Scientist: The starting design is a minibinder against a phage protein from Acinetobacter baumannii.

Target: MNLLPLAKLLQTKQVGITGQTIFVNMIPISAPKGVLLRNDLPGTEIDYELPGYFKTGFVVIVRDTSFDLAEQRMQRVSEVLTLNDTTVGDFHFNYCRPKTRPNAYPMSAGNLIELAAEYSVCGYEIKGE

Starting binder: GLNFNPKEFDKVRLERDKEDGFLFAELYDDGIPEPTYVFITEEQWEEIQEMIDSGEVELYQPN

Predicted structure:
């Protein structure tokens, strides 16, 4: 699914701290802190009867220098991205919500902490005509 | 300052969303068709643009 509307919502709600950024698709190795939104590995299934409809999952990864800071940021993400019957930009979300509790995600580089949580999402693109 | 090093990527493009005015960078690696997106400040935009102008970072130009 297109994750940019959700990333924009996070940016608008100031989930990032001064000097942190919100990433979609990848988080650079050089970034010491951040929030990443990424689609699940299988991708989004296309419903040929309902184009623009999506019912899928995505992953949020929070990187930070401590477990407590990462948990605090993940909690703020969950507060912003828990949606029910809500329109964001050109998209209507029937729901968006955490599917799993945050789990530690191993970092392959540096002494940084990453937490990952899966989200369930369902909605559709609003047609402009 | 930047929260990441743009030289980590093969090419970069800077965009302003026409609808809401958000500033973001598209970060490209060769062989990967979908870029990484990151929201940036105006100060960060100017800093990345200077790196593009100096040749430290290559501008992505869609064909």
């Amino acid at each position: 699914m297109n994750l940019l509307p959700l990333a924009k919502l996070l940016q608008t709600k100031q989930v990032g701290i001064t000097g942190q950024t919100i990433f979609v698709n990848m988080i650079p190795i050089s970034a010491p802190k951040g929030v990443l939104l990424r689609n699940d590995l299988p991708g989004t299934e296309i419903d040929y009867e309902l184009p623009g409809y999506f019912k899928t999952g995505f992953v949020v990864i929070v990187r930070d220098t401590s477990f407590d800071l990462a948990e605090q940021r993940m909690q703020r993400v969950s507060e912003v991205l828990t949606l029910n019957d809500t329109t964001v930009g050109d998209f209507h979300f029937n729901y968006c919500r955490p599917k799993t509790r945050p789990n530690a995600y191993p970092m392959s580089a540096g002494n940084l902490i990453e937490l990952a949580a899966e989200y369930s999402v369902c909605g559709y693109e609003i047609k402009g005509e | 300052g930047l929260n990441f090093n743009p030289k980590e990527f093969d090419k970069v493009r800077l965009e302003r969303d026409k609808e809401d005015g958000f500033l973001f960078a598209e970060l490209y690696d060769d062989g990967i068709p979908e870029p990484t997106y990151v929201f940036i400040t105006e100060e960060q935009w100017e800093e990345i643009q200077e790196m593009i102008d100096s040749g430290e970072v290559e501008l992505y130009q869609p064909n």

How does it sit?

Colleague: Its third strand pairs with a target strand, binder Y37 and F39 making backbone hydrogen bonds to target V24 and I22. Binder F4 and F9 lie against target P28, while binder D17 and D20 form salt bridges with K8 on a target helix. All structures and outcomes here are predictions, with no measured affinities behind them.

Scientist: Say whether F22I with E34L raises predicted binding.

Colleague: It does, and both mutations enter the parent sequence, our running best. On the binder's second strand, the smaller I22 keeps contact with target K8 but gives up Q11. In a binder loop, L34 still touches target N25 but cannot hydrogen-bond through its side chain. This round cannot apportion the credit.

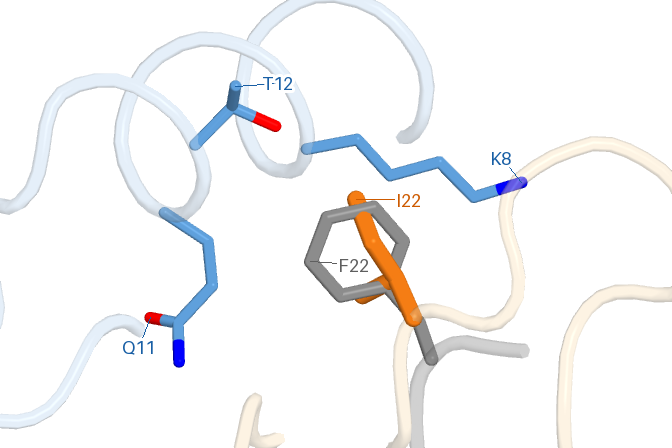
F22I near target K8, Q11 and T12, with the old side chain gray, the new one orange and target residues blue. Each close-up shows one of several predicted models, with close polar atoms joined by dashes; the text counts only contacts that most of the models share.

Scientist: Hypothetically, would E19K with F39P make binding worse or better?

Colleague: Worse, by prediction, so neither is kept. Binder loop residue 19 trades a like-charge approach to target D90 for a salt bridge. But binder P39 loses target L4 and K8 and the backbone pairing with I22. Proline has no amide hydrogen to donate, making it the likelier culprit.

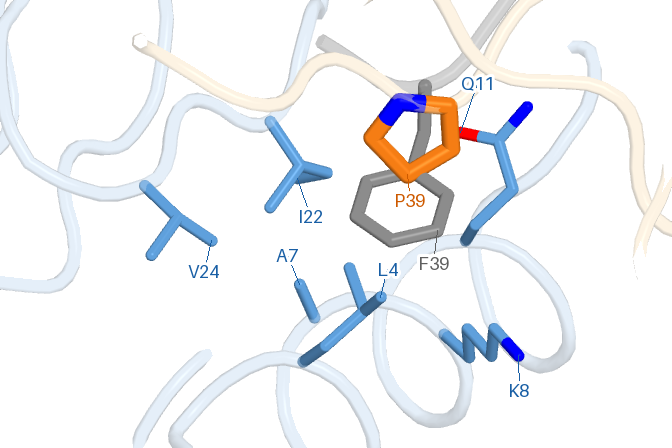
F39P beside target L4, A7, K8, Q11 and I22.

Scientist: Is predicted binding lower or higher after I22F?

Colleague: Lower, so binder I22 stays. Phenylalanine regains target Q11, and binder D20 replaces D17 in nestling against target K8. This isolated reversal favors isoleucine despite its fewer contacts, perhaps because a branched side chain suits the strand.

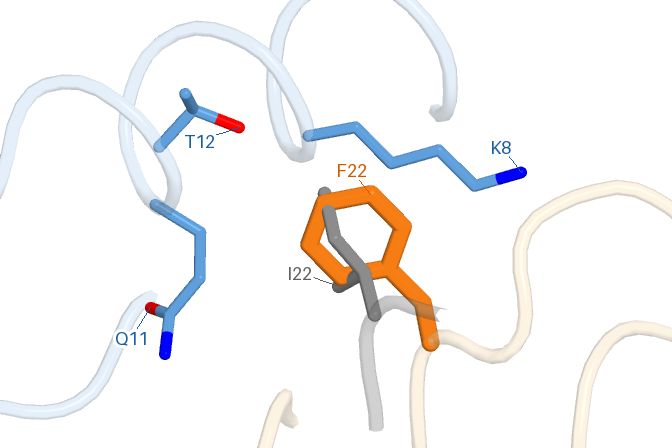
I22F near target K8, Q11 and T12.

Scientist: Is E19K with L34E deleterious to binding?

Colleague: No, it is predicted to be advantageous, and both join the parent sequence. Binder K19 again bridges to target D90, while the restored binder E34 only grazes target N25. Turning repulsion into attraction is the plausible cause, though the mutations aren't separated.

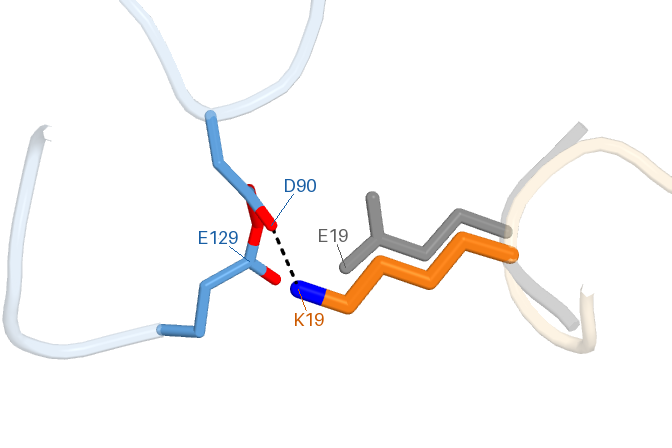
E19K near target D90 and E129.

Scientist: Is F24L bad news for binding?

Colleague: Yes, predicted binding suffers, and it is dropped. Neither residue at this position on the binder's second strand keeps steady contact with the target, so the contacts don't explain it. The ring may support the binder's own fold.

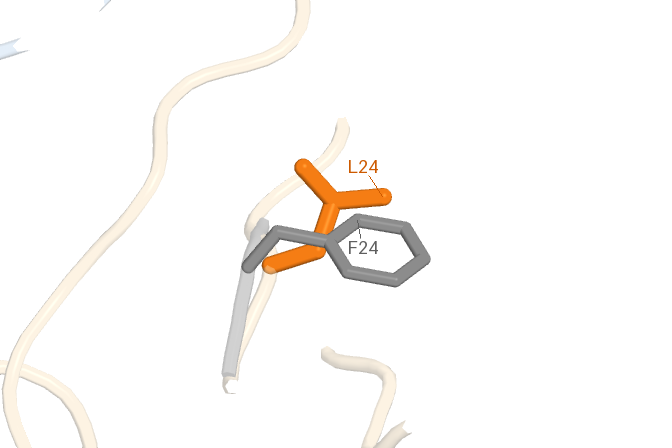
F24L, with no target residue close enough to draw.

Scientist: Say whether D17E with V38F raises binding.

Colleague: It doesn't; predicted binding falls sharply, and both are discarded. In the parent sequence, D17 on the first strand bridges to target K8, and V38 rests against target F23. The variant has no reliable placement. A longer acid could misalign the bridge, or a bulky ring could crowd the paired strands.

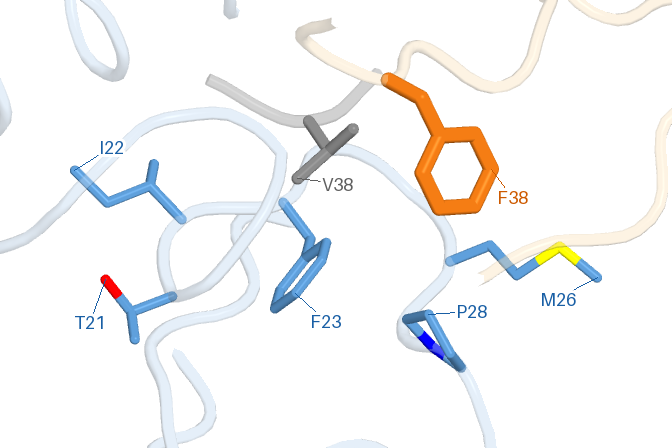
V38F near target T21, I22, F23, M26 and P28.

Scientist: Would F9M with D17E make binding worse or better?

Colleague: Far worse in the prediction, so neither stays. Binder F9 had covered target M26 and P28, and binder D17 had paired with target K8; now the binding mode is uncertain. D17E is common to this round and the previous one, but flexible methionine might also replace the ring poorly.

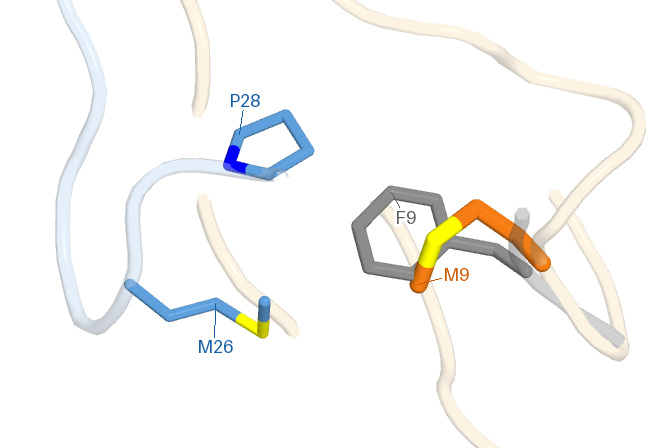
F9M near target M26 and P28, with the variant laid onto the earlier design's pose.

Scientist: Is binding lower or higher after N3P?

Colleague: Higher, as modelled, and P3 enters the parent sequence. Binder N3 had hydrogen-bonded to target T21 and the backbone of G19; proline simply rests against T21. It may stiffen the binder's opening loop in a useful shape, outweighing the lost bonds.

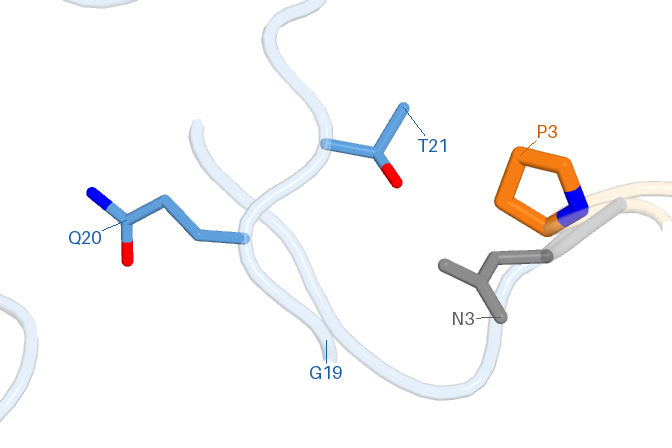
N3P beside target G19, Q20 and T21.

Scientist: Is D17A with I40L deleterious?

Colleague: Yes, severely so by prediction, and both are rejected. No dependable complex emerges. Alanine cannot make binder D17's salt bridge to target K8, whereas binder I40 only brushed target Q11. I suspect the lost charge, though leucine could disturb the strand.

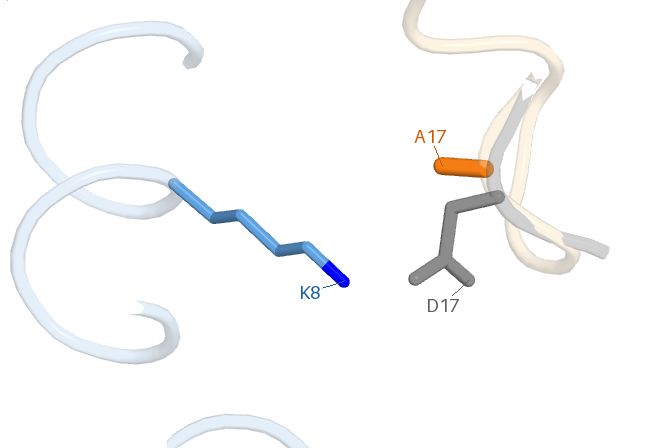
D17A near target K8, with the variant laid onto the earlier design's pose.

Scientist: Is F39Y bad news for binding?

Colleague: Yes, computed binding drops, so binder F39 stays. Tyrosine keeps the backbone pairing with target I22 and contacts with A7, K8 and Q11, but loses L4. Binder D17 also sits less snugly against target K8. The hydroxyl probably fits this partly nonpolar site poorly.

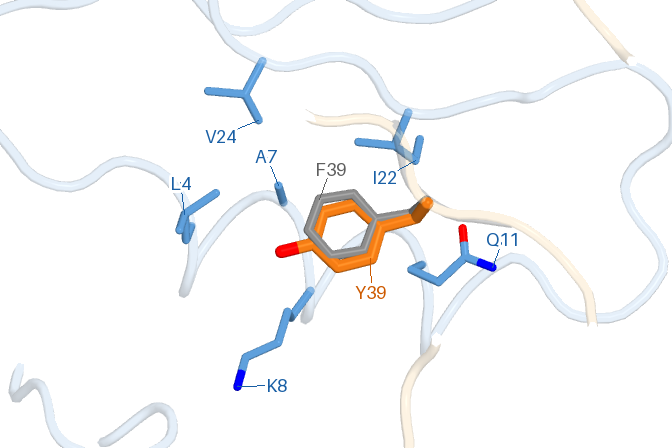
F39Y among target L4, A7, K8, Q11 and I22.

Scientist: Say whether F39Q raises binding.

Colleague: It doesn't; the prediction is far worse, and it is dropped. Binder F39 had spanned the target's helix and strand, from L4 to I22, and with glutamine the binder finds no convincing position. That suggests the site needs a broad hydrophobic side chain.

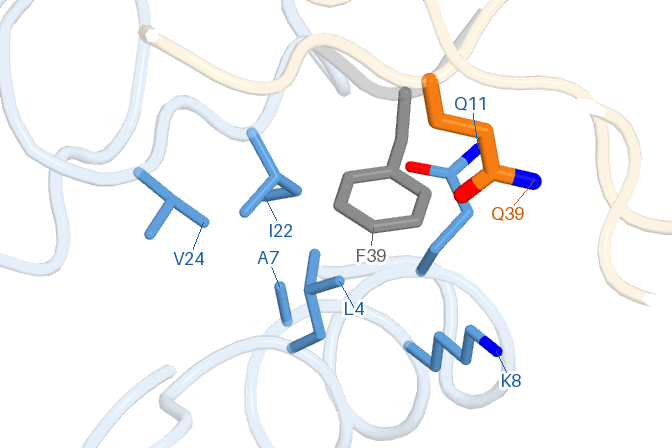
F39Q among target L4, A7, K8, Q11 and I22.

Scientist: Would K19N with T36Y make binding worse or better?

Colleague: Much worse, as computed, and neither is kept. Asparagine removes the binder's positive charge facing target D90, and tyrosine adds bulk where binder T36, on the third strand, met target M26. The docking becomes unreliable, and either mutation could be responsible.

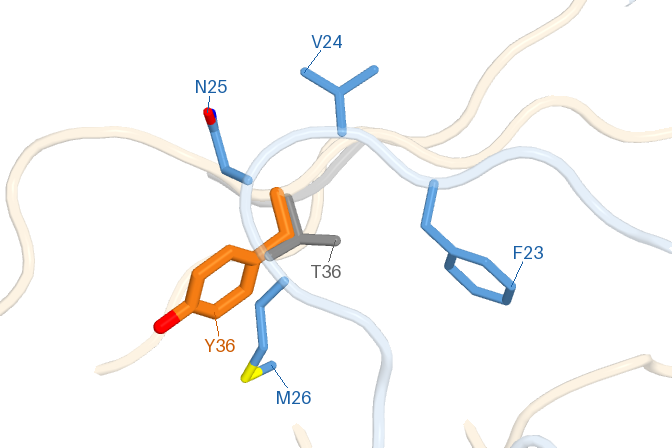
T36Y near target F23, V24, N25 and M26.

Scientist: Is binding lower or higher after P3G with F39H?

Colleague: Predicted binding is far lower, so the parent sequence stands. Binder G3 only skims target T21 and its neighboring loop. Binder H39 keeps the backbone pairing but loses nonpolar contact with target L4 and I22, and binder F4 leaves target P28. A looser loop and a more polar ring may both contribute.

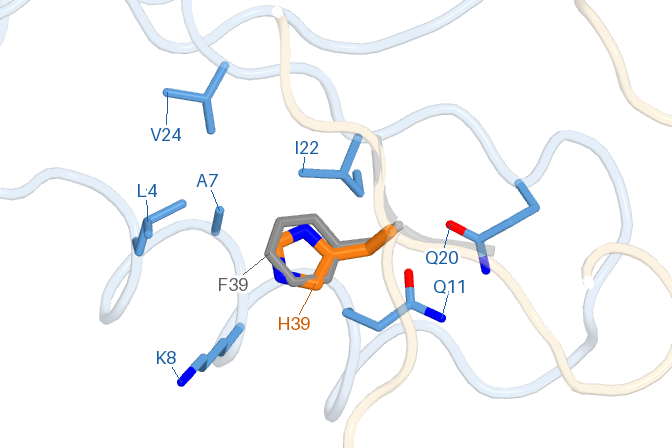
F39H among target L4, A7, K8, Q11 and I22.

Scientist: Is Y37L with V38Q deleterious?

Colleague: Yes, strongly in the prediction, and both are set aside. Binder Y37 had lain against target L4 and V24, and binder V38 against target F23. The variant's placement is unresolved. Losing an aromatic ring and a strand-favoring valine together plausibly weakens the strand pairing.

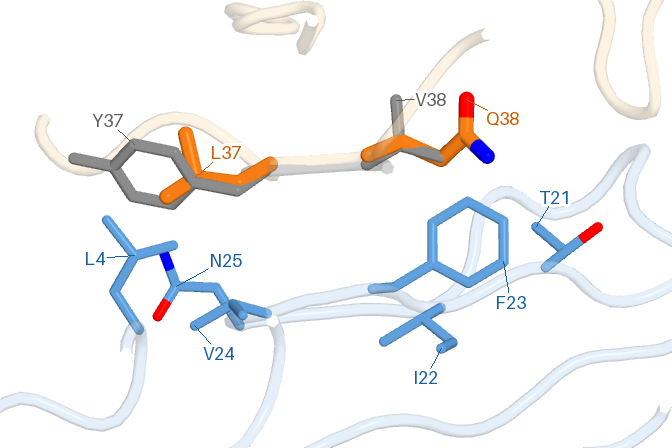
Y37L and V38Q near target L4, I22, F23 and V24.

Scientist: Is F9G with V38T bad news?

Colleague: Yes, predicted binding suffers badly, and neither is retained. Glycine removes the binder ring that covered target P28, while threonine keeps valine's shape but brings a hydroxyl toward target F23. With no trustworthy structure, I can only infer that lost hydrophobic surface matters.

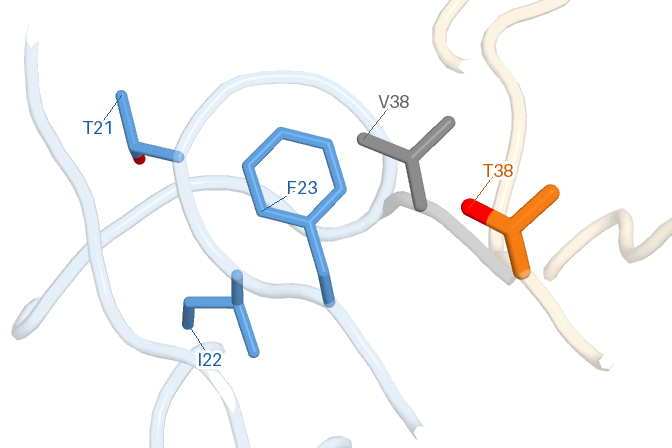
V38T beside target T21, I22 and F23.

Scientist: Say whether F9D with E34G raises binding.

Colleague: It doesn't; modelled binding drops steeply, and both are discarded. Binder D9 loses target P28, and binder G34 loses the hydrogen bond to target N25. Binder F4 also slips off target F23 and A31, so a charge at position 9 may unsettle the whole nonpolar patch.

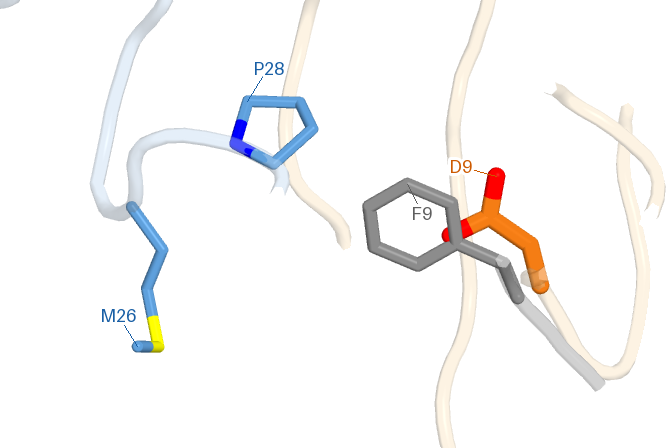
F9D near target M26 and P28.

Scientist: Would T36I with F39Q make binding worse or better?

Colleague: Worse by prediction, so neither is adopted. The binder sits differently: its residue 36 moves from target M26 to A7, K8 and Q11, while its Q39 pairs with target V24 instead of I22. Isoleucine seems to take over the site phenylalanine vacated, without matching the parent sequence.

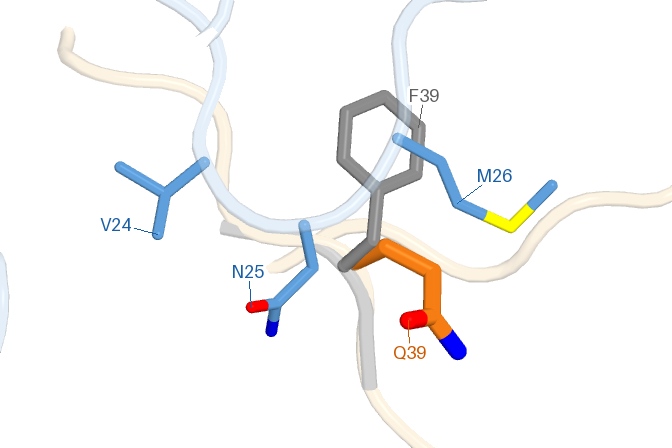
F39Q near target V24, N25 and M26, with the old binder laid onto the new pose.

Scientist: Is binding lower or higher after P3I with N5H?

Colleague: Far lower, as predicted, and both are dropped. Binder I3 leaves target T21 for Q20, P32 and K33. Binder H5 keeps the backbone hydrogen bond to target S30 and adds contact there. Losing proline's constraint may matter, but histidine could share the blame.

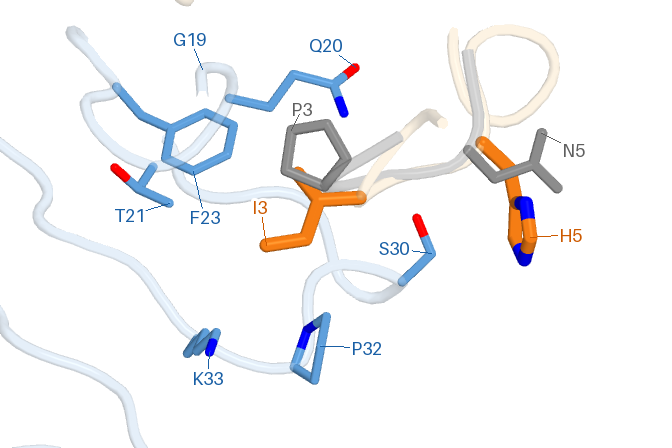
P3I and N5H near target Q20, T21, S30, P32 and K33.

Scientist: Which design is best overall?

Colleague: The one carrying N3P, E19K and F22I, with E34 restored. It has a confidently modelled interface and is predicted to bind far better than the start.

Final binder: GLPFNPKEFDKVRLERDKKDGILFAELYDDGIPEPTYVFITEEQWEEIQEMIDSGEVELYQPN

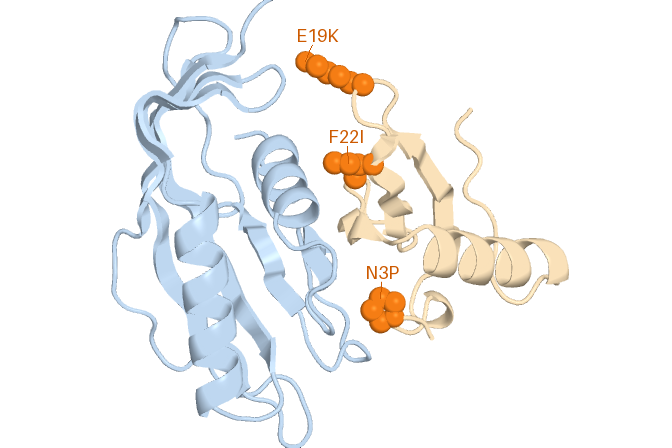
The final complex, with the target pale blue, the binder pale orange and side chains that differ from the start as orange spheres.

Scientist: What does this target want from a binder?

Colleague: The predictions favor a strand paired with target I22 and V24, carrying binder Y37, a compact nonpolar V38 against target F23, and above all F39 between the target's helix and strand. They favor aromatic binder F4 and F9 over target P28, with proline at binder position 3. Around target K8 they favor binder I22 and the acids D17 and D20, and opposite target D90, a lysine at binder position 19.

They argue against polar residues or proline at binder position 39, and against trading away binder F24, though it has no steady target contact. Changes at binder positions 9, 17, 36, 37 and 38 also look risky, but those appear only in paired mutations, so their individual costs remain uncertain.